The binder covers a stretch of the target's β-strands and the loops beside them. This surface offers an exposed strand edge, a neighbouring hydrophobic patch and a group of aromatic side chains bordered by charged residues. The target is a DUF6314 domain-containing protein from Rhodobacterales, possibly a single domain of it, and its partner is a 94-residue minibinder.

Target sequence: MTLQLADFTGLWTISRQIDDRRAASGQGAARLAGTCDFTLDSEGLMQEERGLLYMPGVDTPFEAARRYLWRAEGALITVFFDDGRYFHSFDPCQTHPEAYHDCTPDRYEVRYDFSKWPIWRARWRVIGPRKDYVSVTEYWRAPSGGAGLNGTAY

Starting binder sequence: MRRFRRRILDGDGRPAILQADADKDRGDIRLDVRLFDADGNELIRIIADFMADGSQSVRLEKATARYNPALTADIEEMINSGREAADTEAPNRN

All structures and binding effects here are computed, not measured. In the starting model, the binder's first strand pairs with the target's backbone at E63 and A65, its helix lies across target M55, V58 and F62, and its tail reaches target F81, F87 and Y108. Each round makes one substitution in the baseline, the best design so far.

## Round 1: D87E

With D87E, the predicted interface is likely worse than the baseline's. In the binder's helix, D87 forms a salt bridge with target K131 but also lies near the negative target D106. Glutamate keeps the charge and adds a methylene group. The variant cannot be placed reliably on the target, so its contacts offer no explanation, and D87 stays.

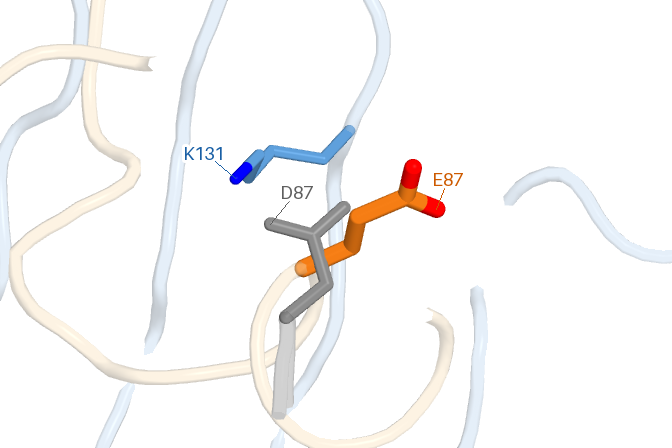
D87E laid onto the baseline's pose near target K131, with the old side chain gray, the new one orange and target residues blue. These views use one predicted model apiece and draw its polar contacts as dashes; the text counts only contacts that most of the models share.

## Round 2: A90I

A90I seems not to matter for predicted binding. This tail position only grazes target Y108, whether it holds alanine or isoleucine, so the extra bulk apparently finds nothing to fill. Some nearby contacts disappear, both favorable and unfavorable. The baseline is unchanged.

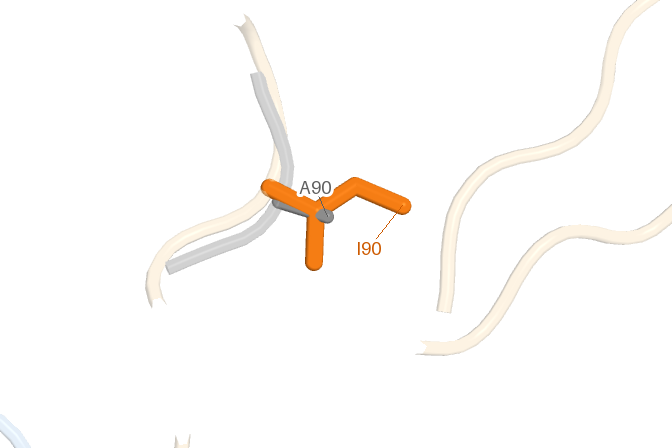
A90I, with no target residue near enough to draw.

## Round 3: E77Y

E77Y is predicted to weaken binding greatly. The helix residue E77 rests against target V58, whereas the tyrosine variant has no dependable pose. A rigid ring may be hard to accommodate here, though that is only an inference. E77 is retained.

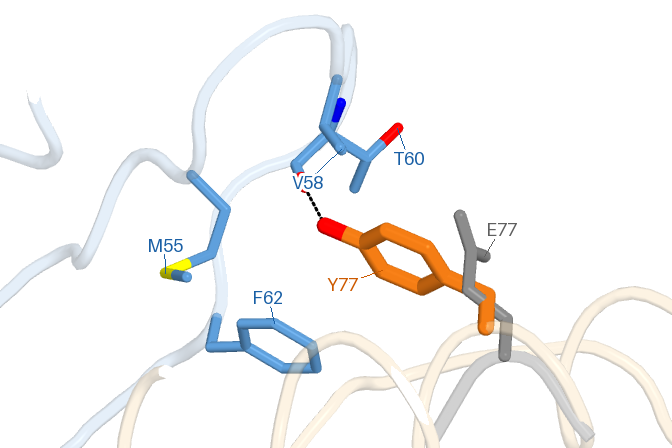
E77Y with target M55, V58, T60 and F62.

## Round 4: R2L

The modelled interface of R2L is likely far better than the baseline's. R2, on the binder's first strand, lies against target R66, bringing two positive side chains together. Leucine keeps that contact without the charge, and can plausibly settle against the hydrocarbon part of the target's arginine.

Elsewhere, binder D87 and E89 lose their close approaches to target D106 and E49, respectively, which may also ease repulsion. R2L is carried forward.

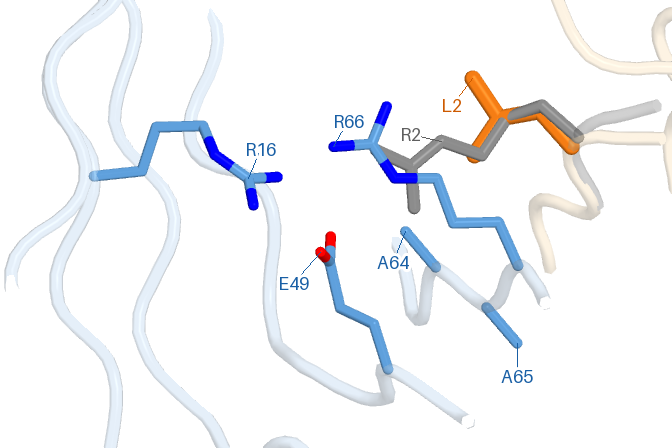
R2L with target R16, E49, A64, A65 and R66.

## Round 5: D87E

On the baseline carrying L2, D87E seems to make no difference to predicted binding. Both acids form a salt bridge with target K131, and glutamate also reaches target Y133. Compare round 1: the same substitution can fare differently in a different background. D87 stays.

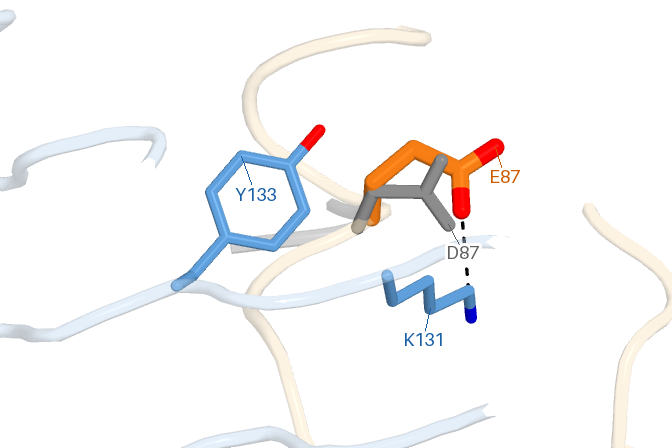
D87E beside target K131 and Y133.

## Round 6: G27N

G27N weakens computed binding. The binder's loop glycine has no persistent partner on the target, while asparagine hydrogen-bonds to target D106 and K131.

New hydrogen bonds need not be a net gain, since polar groups must give up water to form them. The loop may also prefer glycine's backbone freedom, and binder E89 again approaches target E49. The contacts do not settle the cause, and G27 is kept.

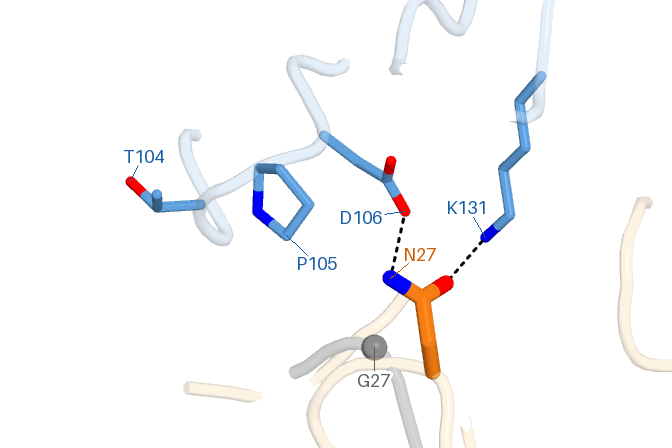
G27N with target T104, P105, D106 and K131.

## Round 7: E77Q

The predicted interface for E77Q is likely poorer than the baseline's. Glutamine is about the size of glutamate but uncharged, and it only brushes target V58, against which E77 sits closely. Bulk alone therefore cannot explain both this result and that of tyrosine. Both remove a negative charge, which may matter even without a salt bridge to the target. E77 stays.

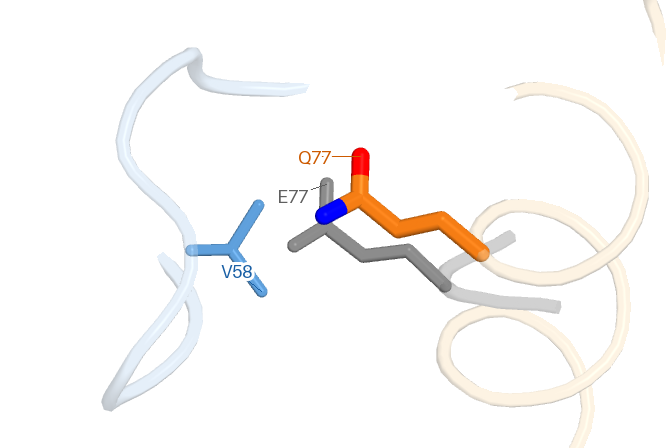
E77Q beside target V58.

## Round 8: R3Y

R3Y seems to hurt predicted binding. Binder R3 pairs with target A65 through the backbone. Tyrosine preserves that hydrogen bonding and adds side-chain contact with A65, so the local contacts do not account for the decline. The substitution is dropped.

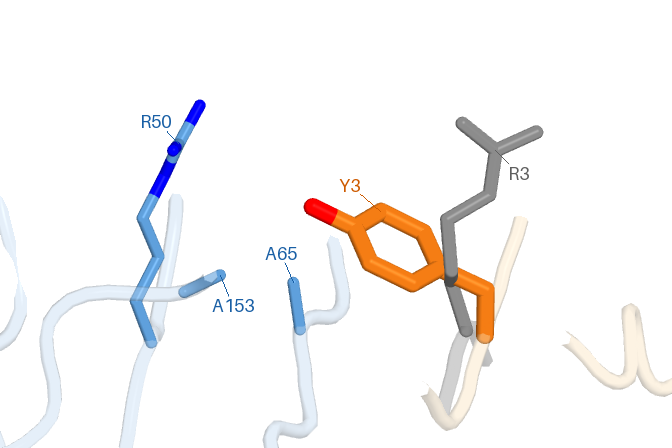
R3Y with target R50, A65 and A153.

## Round 9: K24Q

K24Q improves predicted binding. On the binder's second strand, K24 hydrogen-bonds to target Y108 but holds its positive charge near target K131. Neutral glutamine gives up the Y108 bond and hydrogen-bonds to K131 instead.

Turning a repulsive neighbour into a partner is the likely benefit, although other contacts shift too: binder M1 and T88 gain backbone hydrogen bonds to the target, and binder E77 loses its contact with target V58. The baseline becomes R2L+K24Q.

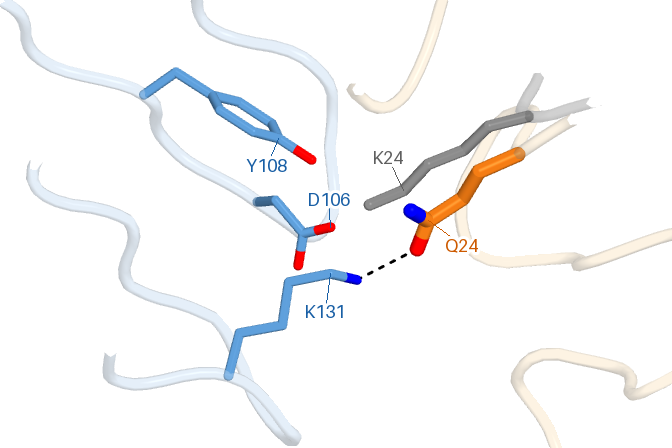
K24Q with target D106, Y108 and K131.

## Round 10: D53E

The computed interface for D53E is likely on a par with the baseline's. D53 sits in a binder loop with no lasting target contact. The longer glutamate just reaches target R130, apparently too marginally for their opposite charges to help. D53 is kept.

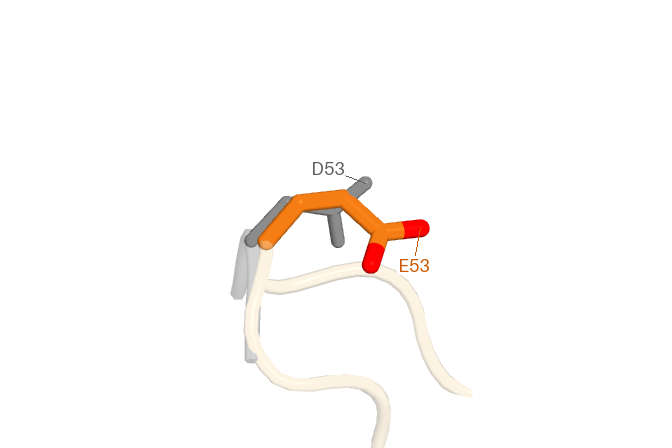
D53E, with no target residue within drawing distance.

## Round 11: R6H

R6H appears not to affect predicted binding. At this first-strand position, arginine and histidine both hydrogen-bond to the backbone of target T60 and lie against target T60 and F62. These contacts seem not to need arginine's length or full positive charge. The baseline keeps R6.

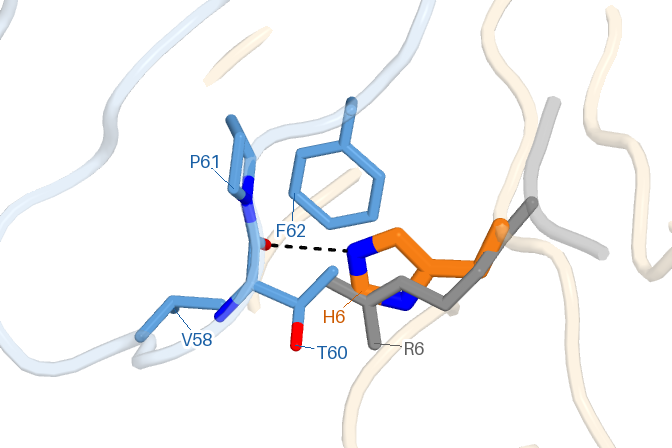
R6H with target V58, T60, P61 and F62.

## Round 12: D53Q

D53Q has essentially no effect on modelled binding. Neither aspartate nor glutamine engages the target consistently. Together with round 10, this suggests that the loop position lies outside the working interface. The baseline stands.

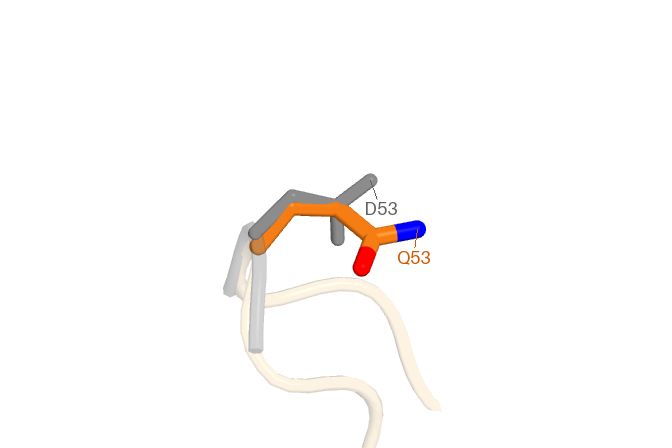
D53Q, with no target residue close enough to show.

## Round 13: F4H

With F4H, the predicted interface is likely about equal to the baseline's. F4, on the binder's first strand, leans on target F62. Histidine also touches F62 and adds hydrogen bonds to target T60.

The strand pairing shifts, however. Binder R3 and R5 lose their backbone bonds to target A65 and E63, and binder M1 pairs with A65 instead. Gains and losses may cancel, a reminder that similar outcomes can hide different arrangements. F4H is not carried forward.

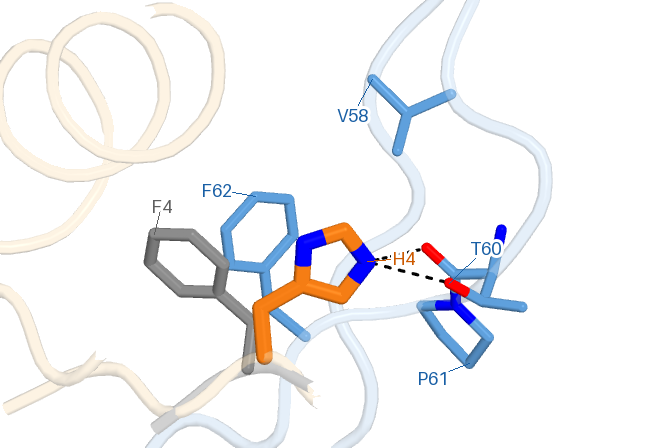
F4H, with the old binder laid onto the new pose, near target V58, T60, P61 and F62.

## Round 14: F4L

F4L seems to help predicted binding. Where the baseline's phenylalanine contacts target F62, leucine nestles against both F62 and A64, and the strand pairing survives. A smaller, branched hydrophobic side chain may fit this patch better than either ring. Binder M1 and T88 lose the hydrogen bonds gained in round 9, suggesting that those are dispensable. F4L joins the baseline.

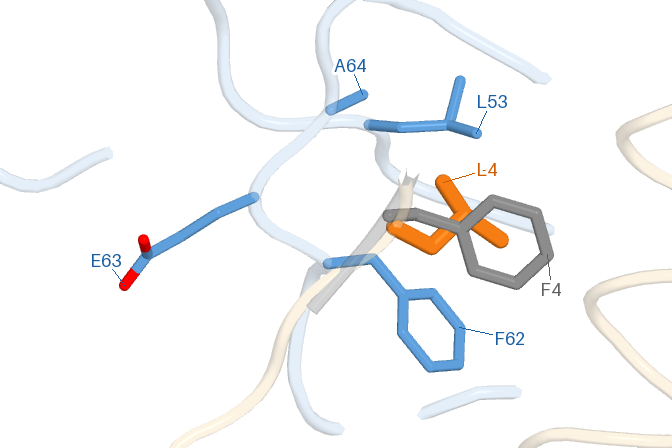
F4L with target L53, F62, E63 and A64.

## Round 15: N92S

The modelled interface of N92S likely matches the baseline's. In the binder's tail, serine preserves the backbone hydrogen bonds to target H101 and Y108 and the close contact with target C103 and Y108. Asparagine's bond to target D106 is lost, perhaps offset by a new one from binder N94 to the backbone of target D102. N92 stays.

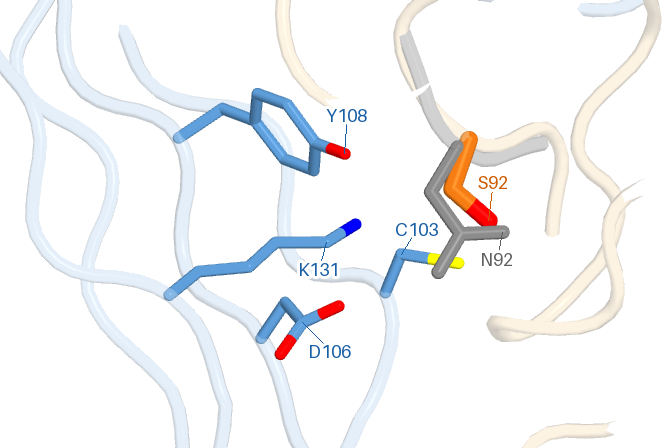
N92S with target C103, D106, Y108 and K131.

## Round 16: D87H

D87H leaves predicted binding about the same. In this baseline, binder D87 no longer forms a salt bridge with target K131 and instead uses its backbone to hydrogen-bond to target Y133. Histidine does likewise, which may explain why the side chain matters little. D87 is retained.

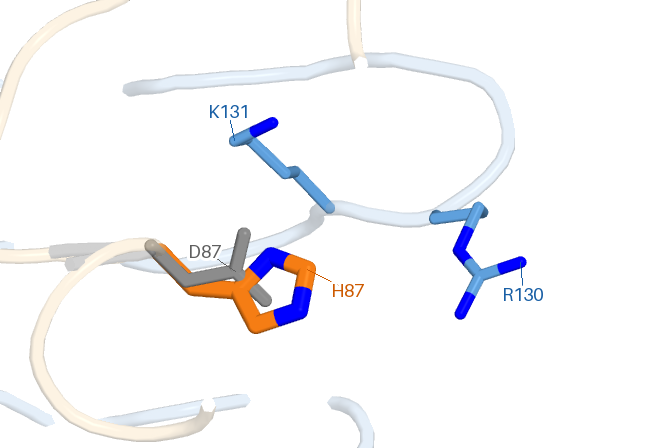
D87H beside target R130 and K131.

## What this target wants

The best design overall is R2L+K24Q+F4L, which has a confidently modelled interface and is predicted to bind far better than the start.

Final binder sequence: MLRLRRRILDGDGRPAILQADADQDRGDIRLDVRLFDADGNELIRIIADFMADGSQSVRLEKATARYNPALTADIEEMINSGREAADTEAPNRN

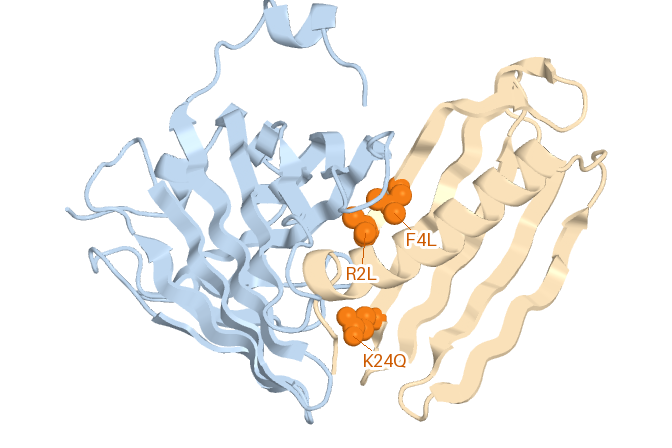
The final complex, with the target pale blue, the binder pale orange and the R2L+K24Q+F4L side chains as orange spheres.

The predictions favor a binder whose first strand pairs with target A65 and E63 through the backbone at positions 3 and 5, with binder R7 adding a salt bridge to E63. They prefer leucine at position 2, beside target R66, and at position 4, against target F62 and A64. Position 3 does better with arginine than tyrosine, while position 6 accepts arginine or histidine. At position 24, a neutral hydrogen-bonding side chain suits target K131.

In the model, the binder's helix covers target F62 with M78 and S81, and its E89 forms salt bridges with target R16 and R66. In the tail, P91 sits among the target's aromatic residues, position 92 bonds through its backbone, and R93 pairs with target D82 and D83. Of these, only position 92 is varied, so the others' preferences remain untested.

The predictions favor keeping glycine at binder position 27 and glutamate at 77, where tyrosine is especially costly. The substitutions tried at 53, 87, 90 and 92 bring no gain. Above all, they argue against placing positive side chains next to target R66 and K131.